Designing a nanobody against a Paenibacillus FeS cluster biogenesis protein

A phenylalanine at the end of a short helix, with loops and strands around it, marks the site on our target, an FeS cluster biogenesis domain-containing protein from Paenibacillus. Our binder is a nanobody of 118 residues, numbered sequentially along its chain. Every structure and every effect on binding here comes from computation, with nothing measured in a laboratory.

The target sequence, which may be one domain of the protein: MKITFSPAAIERLTSELSGQSSRLKLLYDTEGCGCVMNGVPTLLRIEQPEEGDVKAVSSPYEIWYEKRYEVFFEDELKVDYRPGTPSFILRSDNQTYTTHLLLLK

The starting binder: QVQLQESGGGLVQPGGSLRLSCAASGSNFSNNAMGWYRQVPGKERELVATIFVNGGAKFADSARGRFTISRGNAKNTVYLQMNNLKPEDTAVYYCWSASRGQPGERTWGQGTQVTVSS

Folding the sequences together gives this model.
């Protein structure tokens, strides 16, 4: 799975990470019910990947994701950002996954 | 409100085939990804297949090469063709639909039982 970032997303994300190099995970967050159908895509700052995590082809950030959720996502994703909003956008050329992609630190 | 109804489950011998259908009602699904997951009692649910808005498809490793997914002409029906079925494919199969731009909003059906046994 390939994940790229728009220039606006890079500017905002680098600011949010305080300019530090960080390892990220695209999380399929199932908080509250543990139900796969209620999962919400989220970016999480991690120290180490866990068992079952796979490294994406990504630039400029190192991104991991859970293999079991790969079926939900297209092969090429983009993280975008609309300035003046509180969250990122996860999309592809064909569809928008969420306009409320949060960064959890 | 979106409503999904699965059908086409049943009892089949190993090596056999089934075609599951998922009929959607209450809204236009042309802008939704759709797919299937399955539930074996006592185990975590498994995402089996997704058909994306552009008609592209992805499959779990356990299904790749044996299953195909497609949309009907009006894009309100999704089909899962299951070939070369194995006892391990025995589960309740659920269709799902994901609305765009609204995180956490998903719809699923009531499920259809697939049993693979001699």
């Amino acid at each position: 799975m390939k994940i790229t970032f728009s220039p606006a997303a890079i500017e905002r994300l680098t600011s949010e990470l305080s300019g530090q190099s960080s390892r990220l995970k695209l999380l399929y967050d199932t908080e509250g019910c543990g139900c796969v159908m209620n999962g919400v895509p989220t970016l999480l700052r991690i120290e180490q990947p866990e068992e079952g995590d796979v490294k994406a082809v990504s630039s400029p950030y190192e991104i991991w994701y859970e293999k079991r959720y790969e079926v939900f996502f297209e092969d090429e994703l983009k993280v975008d950002y609309r300035p003046g909003t509180p969250s990122f956008i996860l999309r592809s050329d064909n569809q928008t996954y969420t306009t409320h992609l949060l960064l959890l630190k | 409100q979106v409503q999904l109804q699965e059908s086409g489950g049943g009892l089949v011998q190993p090596g056999g085939s089934l075609r599951l259908s998922c009929a959607a009602s209450g809204s236009n699904f042309s802008n939704n990804a759709m797919g299937w997951y399955r539930q074996v009692p006592g185990k975590e649910r498994e995402l089996v297949a997704t058909i994306f808005v552009n008609g592209g498809a992805k499959f779990a490793d356990s299904a790749r090469g044996r299953f195909t997914i497609s949309r009907g002409n009006a894009k309100n029906t999704v089909y899962l063709q299951m070939n070369n079925l194995k006892p391990e494919d025995t589960a309740v199969y659920y269709c799902w639909s994901a609305s765009r731009g609204q995180p956490g909003e998903r719809t699923w059906g009531q499920g259809t039982q697939v049993t693979v046994s001699s």

That phenylalanine is the target's Phe72. At the start, the binder's CDR2 lies along target residues Glu70 to Asp75 and reaches Asn94 and Gln95. Its CDR3 touches the target's Tyr28, Met37 and Phe72, while its framework meets the Cys35 to Asn38 loop and the helix. Each round makes several changes together to the running best.

1. Is the variant with P103I and R106G, both in CDR3, predicted to bind better than the running best, worse, or the same? Far worse. The binder's Pro103 had rested on the target's Val40 and His100, while its Arg106 hydrogen-bonded to target Tyr28 and the Gly39 backbone. The variant has no reliable pose. Glycine has no side chain to make those bonds, a plausible cause, though either change could be responsible.

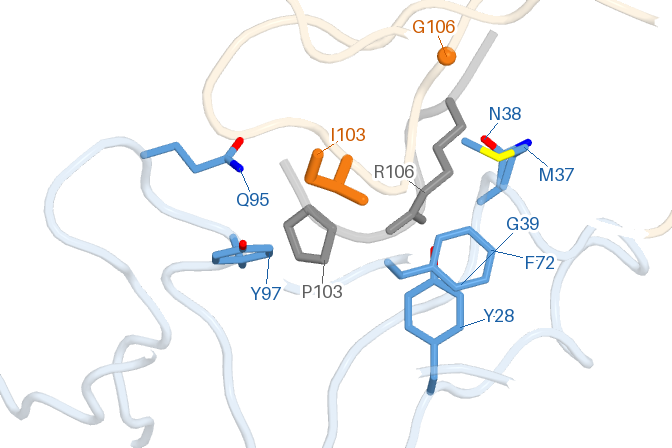
R106G and P103I near target Tyr28, Met37, Gly39 and Phe72, with old side chains gray, new ones orange and target residues blue. Here and below, any dashes link polar atoms that lie close in one sampled model; a bond that most other predictions lack is treated as absent in the text.

2. Are F52Y and F59L, in CDR2, likely to make the binder stickier? No, likely far less sticky. The binder's Phe52 had packed against the target's Phe72, Phe73 and Glu74, whereas its Phe59 only grazed target Val71. No convincing complex emerges. Tyrosine adds just a hydroxyl, so this spot may have little room to spare, but F59L could also contribute.

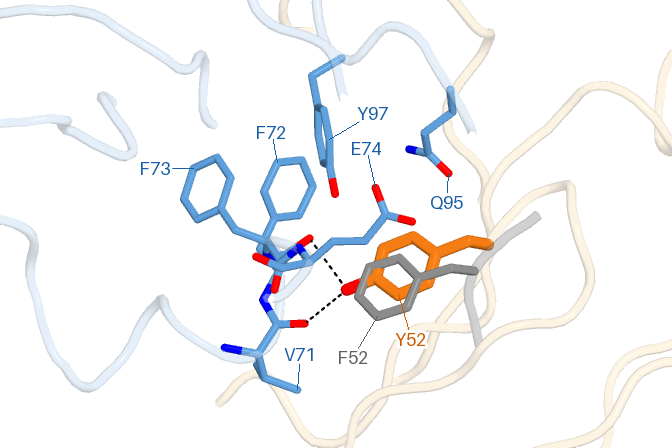
F52Y beside target Phe72, Phe73 and Glu74.

3. Is the predicted effect of V53T, W96M and R106F on affinity positive, negative, or null? Strongly negative. The binder's Val53 had contacted target Gln95, and its Trp96 covered target Met37 and Phe72. Methionine offers less flat surface than tryptophan, and phenylalanine cannot donate the hydrogen bonds of binder Arg106. With the pose uncertain, these remain inferences.

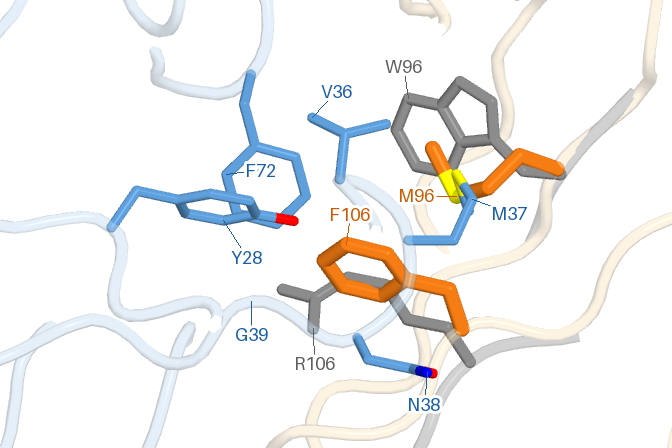
R106F and W96M near target Tyr28, Met37 and Phe72, with the variant laid onto the earlier pose.

4. How should G101N and Q102F, in CDR3, compare with the running best? Better, by prediction, and both are carried forward. The binder's Gly101 had a backbone hydrogen bond to target Thr99, and its Gln102 had no steady contact. Both new residues merely brush target Thr96. Binder Arg100 gains a hydrogen bond to the target's Asn94 backbone, while binder Val53 loses its hold on target Gln95. These contacts do not clearly explain the gain.

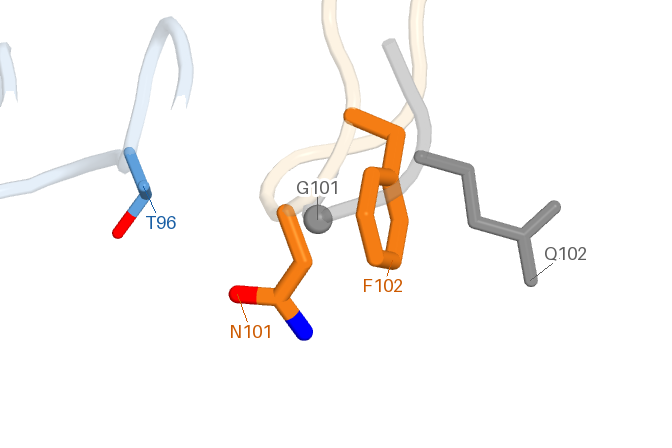
G101N and Q102F near target Thr96, with the old binder laid onto the new pose.

5. Would we expect a stickier binder from T50K and V53I, in CDR2? No, a much less sticky one, with no dependable pose. The binder's Thr50 had packed on target Val71 and hydrogen-bonded to its backbone, while binder Val53 hardly reached target Gln95. A long, charged lysine may fit poorly where a small threonine sat against the helix.

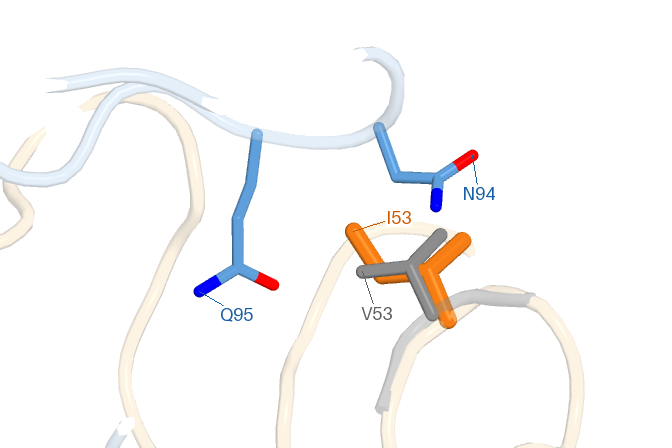
V53I near target Asn94 and Gln95, with the variant laid onto the earlier pose.

6. What do N31D and A33D, in CDR1, do to predicted affinity? The effect is strongly positive, and this becomes the running best. The binder's Ala33 had scarcely touched target Gln95; Asp33 hydrogen-bonds to it, a carboxylate being a good acceptor for a glutamine amide. Binder Leu47 and Ala98 gain packing on target Phe72, although binder Phe52 loses it. Binder position 31 has no steady contact before or after, so Asp33 is the likelier contributor, though it is not tested alone.

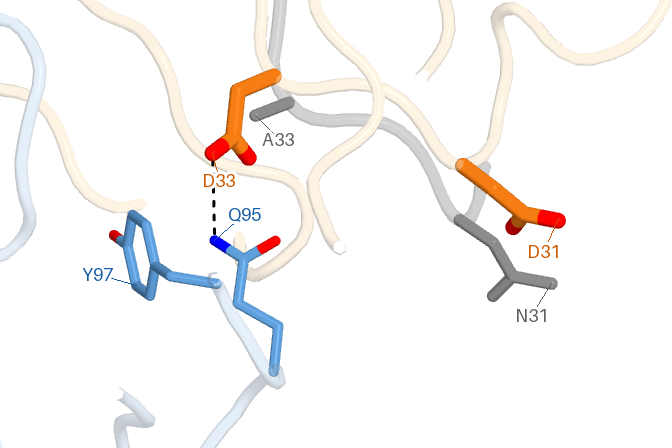
A33D and N31D with target Gln95 and Tyr97.

7. Do F52P, F59L and R106L leave predicted binding better, worse, or the same? Much worse, and the binder cannot be placed with confidence. Proline removes the ring that lay on target Phe73 and Glu74 and constrains the CDR2 backbone. Leucine at binder position 106 might still touch target Met37, but cannot hydrogen-bond through its side chain to target Tyr28 or Gly39. Binder Phe59 had little contact to lose.

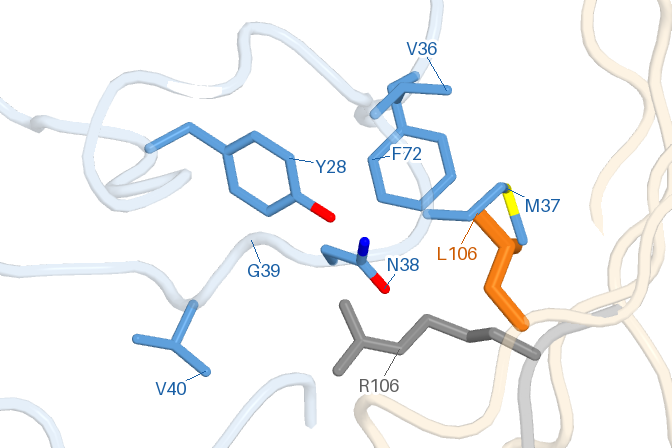
R106L near target Tyr28, Met37 and Gly39, with the variant laid onto the earlier pose.

8. Are N32H in CDR1, and V53I and G56N in CDR2, likely to make the binder stickier? Yes, likely stickier, and all three are kept. The binder's Val53 had no steady contact, but Ile53, one carbon larger, packs on target Gln95. Binder positions 32 and 56 make no steady contact either way. The added packing may explain the gain, and it suggests that round 5 suffered mainly from T50K.

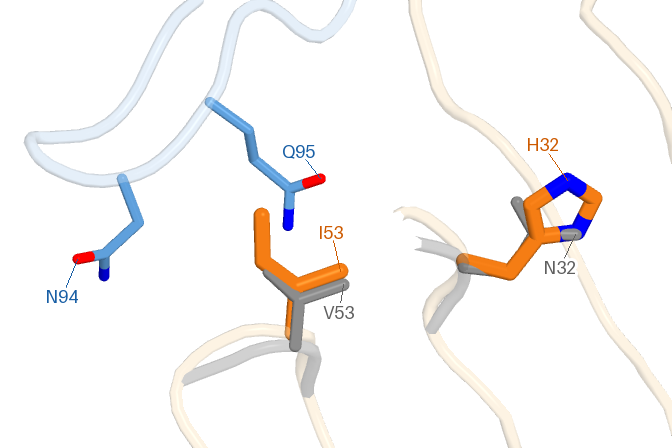
V53I and N32H with target Asn94 and Gln95.

9. Is the computed effect of D33V and F102W positive, negative, or null? Strongly negative. In the running best, the binder's Phe102 now nestles among target Tyr28, Pro41, Phe72, Phe73 and Tyr97, and pairs with the Tyr97 backbone. Trp102 instead rests on target Thr96, perhaps too bulky for that aromatic pocket. Binder Val33 cannot make the aspartate's hydrogen bond to target Gln95, and binder Ile53 loses its packing there too.

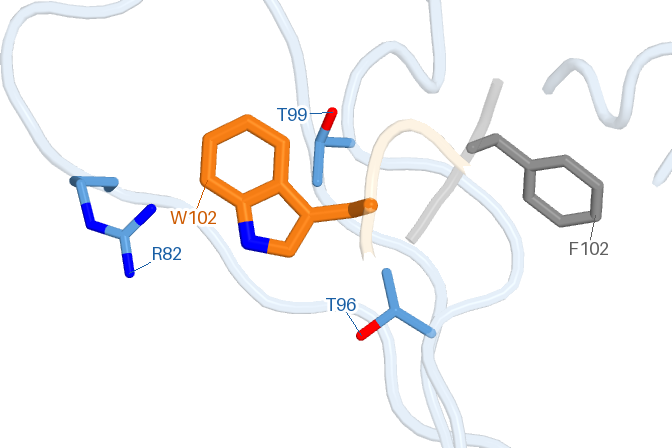
F102W near target Thr96 and Thr99, with the old binder laid onto the new pose.

10. Where do K58D, R100M and R106G stand against the running best? Far below it in predicted binding, with no trustworthy pose. The binder's Lys58 had formed a salt bridge with target Asp75 and hydrogen bonds to the target's Glu70 and Phe73 backbone; aspartate would bring like charges together. The two binder arginines had also bonded to target backbone, at Phe72 and at Met37 and Gly39. Three hydrogen-bond donors go at once, so we cannot divide the blame.

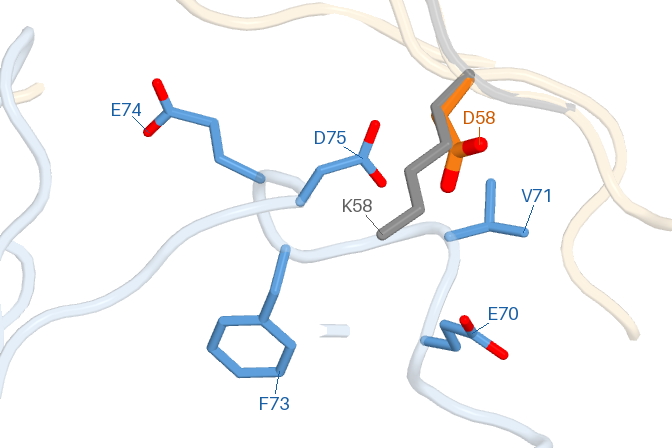
K58D near target Glu70, Phe73 and Asp75, with the variant laid onto the earlier pose.

11. Should F52W and W96Y make the binder stickier? No, likely far less sticky. The binder's Phe52 and Trp96 had both packed on target Phe72, with Trp96 also covering target Met37. Both positions stay aromatic, yet no reliable complex forms, which suggests that ring size and shape matter at one or both.

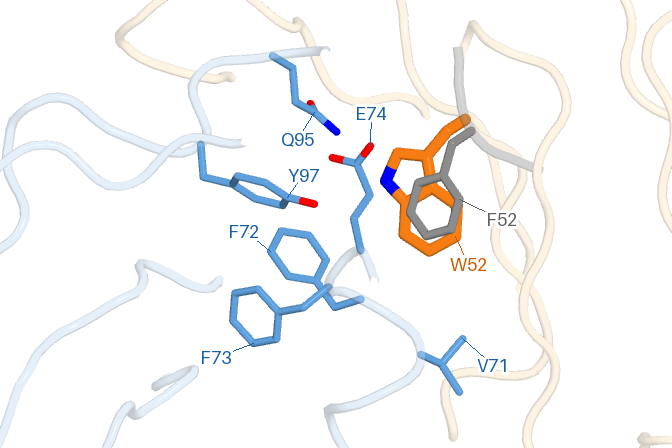
F52W beside target Phe72, Phe73 and Glu74.

12. Which way do F102W and R106M move predicted affinity? Sharply downward. The binder's Trp102 again lies outside the pocket, this time on target His100, and binder Asn101 loses its backbone bond to target Tyr97. Binder Met106 packs on target Phe72 but makes none of the arginine's hydrogen bonds to target Tyr28, Met37 and Gly39. Nonpolar contact seems a poor exchange for them.

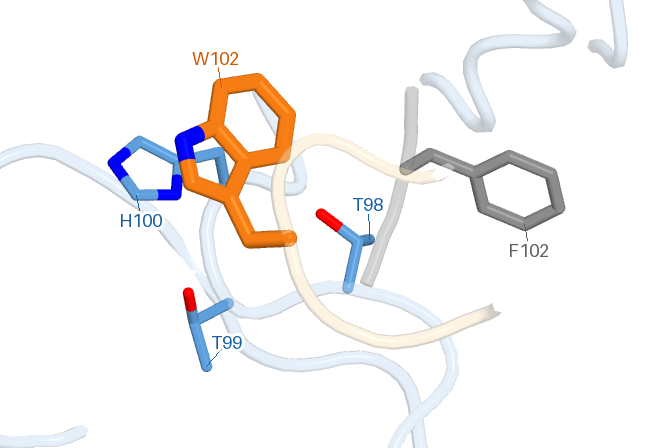
F102W near target Thr98, Thr99 and His100, with the old binder laid onto the new pose.

13. Is the variant with N28D, I53V and F102Y expected to bind better, worse, or the same? Worse. The binder's Tyr102 keeps the backbone bond to target Tyr97, but packs on target Val40 and Thr98 instead of the pocket, where its hydroxyl may be unwelcome. Binder Val53 only skims target Gln95, and binder Arg100 loses its packing on that residue. Binder position 28, in CDR1, makes no steady contact in either form.

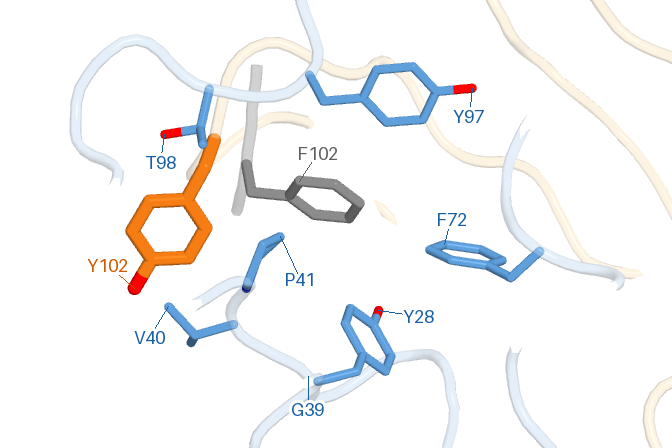
F102Y among target Tyr28, Val40, Pro41, Phe72, Tyr97 and Thr98.

14. Are F59E and R100M likely to add stickiness? No, they likely remove a great deal. The binder's Met100 still packs on target Gln95 and Tyr97, but loses the arginine's packing and backbone hydrogen bond at target Phe72. Binder Glu59 grazes target Val71 as phenylalanine did, yet nearby binder Leu47 and Lys58 lose packing on target Val71 and Asp75, respectively. Either change could be loosening the interface.

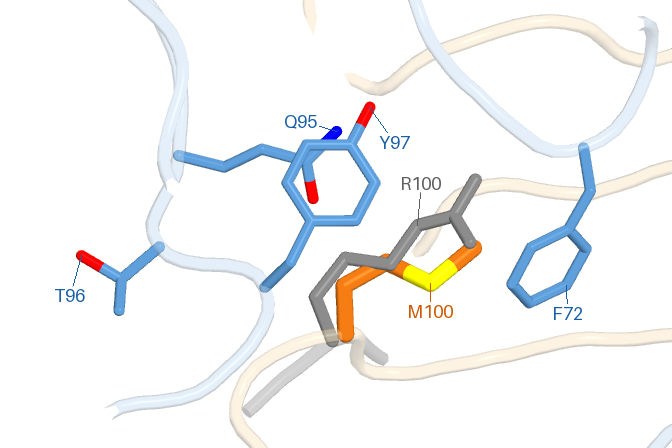
R100M with target Phe72, Gln95 and Tyr97.

15. Is the modelled effect of D33H and F52W positive, negative, or null? Strongly negative. The binder's His33 packs on target Gln95 without the aspartate's hydrogen bond. Binder Trp52 keeps target Phe73 and Glu74 but loses Phe72. Binder Ile53 and Asn54 also come away from target Gln95 and Asn94, and binder Arg64 nears the like-charged target Lys67. The larger rings may be shifting the whole fit.

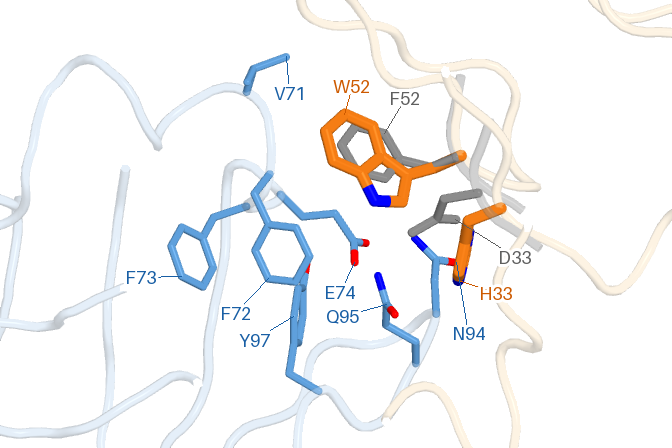
F52W and D33H near target Phe72, Phe73, Glu74 and Gln95.

16. How do F102R and R106M compare with the running best? Far worse, by prediction. The binder's Arg102 finds no steady contact, as we might expect of a charge offered to a largely nonpolar pocket, and binder Asn101 loses its backbone bond to target Tyr97. Binder Met106 lies on target Met37 and Phe72, again without hydrogen bonds.

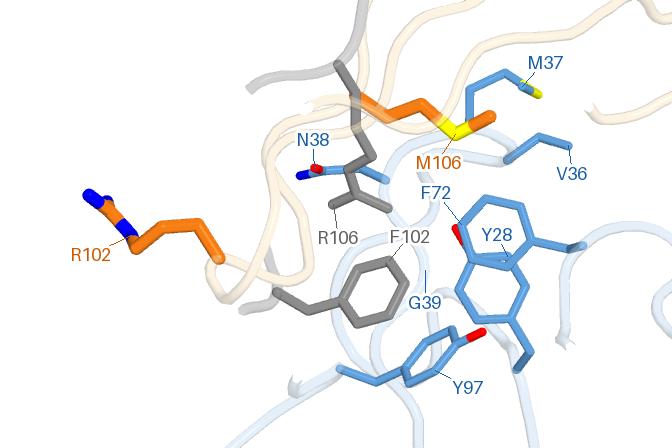
R106M and F102R near target Tyr28, Met37, Phe72 and Tyr97.

17. Can we expect I53L and K58G to make the binder stickier? No, much less sticky, and its position becomes uncertain. Leucine branches differently from the isoleucine that packed on target Gln95. Glycine removes the binder lysine's salt bridge to target Asp75 and its bonds to the target backbone. No repelling charge is introduced, so losing the lysine may itself be costly.

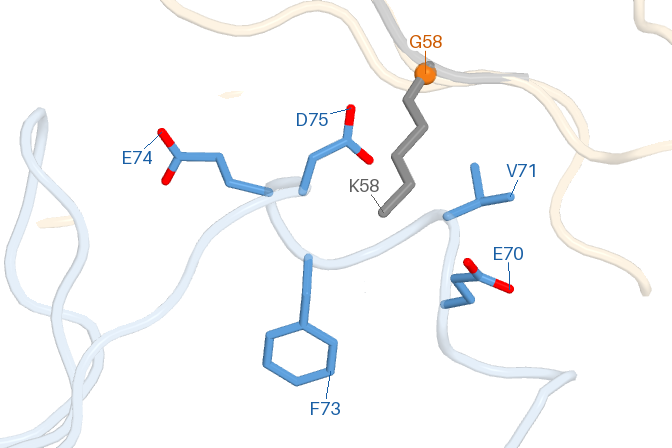
K58G near target Glu70, Phe73 and Asp75, with the variant laid onto the earlier pose.

18. What is the predicted effect of F52S, I53S and N101T on affinity? Strongly negative, with no credible pose. Two small serines replace the nonpolar side chains that covered target Phe72 to Glu74 and Gln95, probably leaving gaps. The binder's Asn101 had paired with target Thr96 and Tyr97 through its backbone, which threonine could do in principle, so that change is harder to judge.

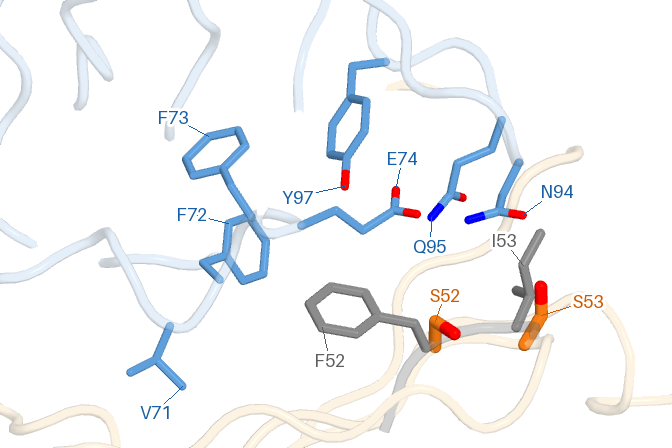
F52S and I53S near target Phe72, Phe73, Glu74 and Gln95, with the variant laid onto the earlier pose.

The best design overall comes from round 8 and carries N31D, N32H, A33D, V53I, G56N, G101N and Q102F. It is predicted to bind far better than the start, with a confidently modelled interface.

Its sequence: QVQLQESGGGLVQPGGSLRLSCAASGSNFSDHDMGWYRQVPGKERELVATIFINGNAKFADSARGRFTISRGNAKNTVYLQMNNLKPEDTAVYYCWSASRNFPGERTWGQGTQVTVSS

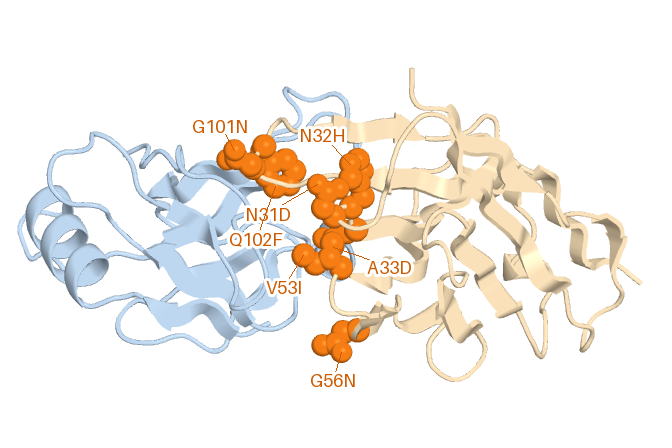
The whole final complex, with the target pale blue, the binder pale orange and the side chains that differ from the start as orange spheres.

So what does this target want? Since no change is tested alone, we are reading patterns. The predictions favor enclosing the target's Phe72 with binder Leu47, Phe52, Trp96, Ala98, Arg100 and Phe102. They favor phenylalanine specifically at binder position 52, and at 102, where it fills the pocket by target Tyr28 and Tyr97 while the CDR3 backbone pairs with target Thr96 and Tyr97.

Around that core, they favor precise polar partners: binder Lys58 for target Asp75 and the neighboring backbone, binder Arg100 for the target's Phe72 backbone, binder Arg106 for target Tyr28, Met37 and Gly39, and a small binder Thr50 against target Val71. Target Gln95 is best served by an acceptor at binder position 33 and an isoleucine at 53. Binder Glu44 and Asp61 add salt bridges to target Arg68 and Lys67, though neither is varied.

The predictions argue against enlarging, shrinking or adding polarity to the binder's rings at 52 and 102, replacing its Trp96 or Asp33, and trading its lysine and arginine donors for nonpolar, acidic or absent side chains.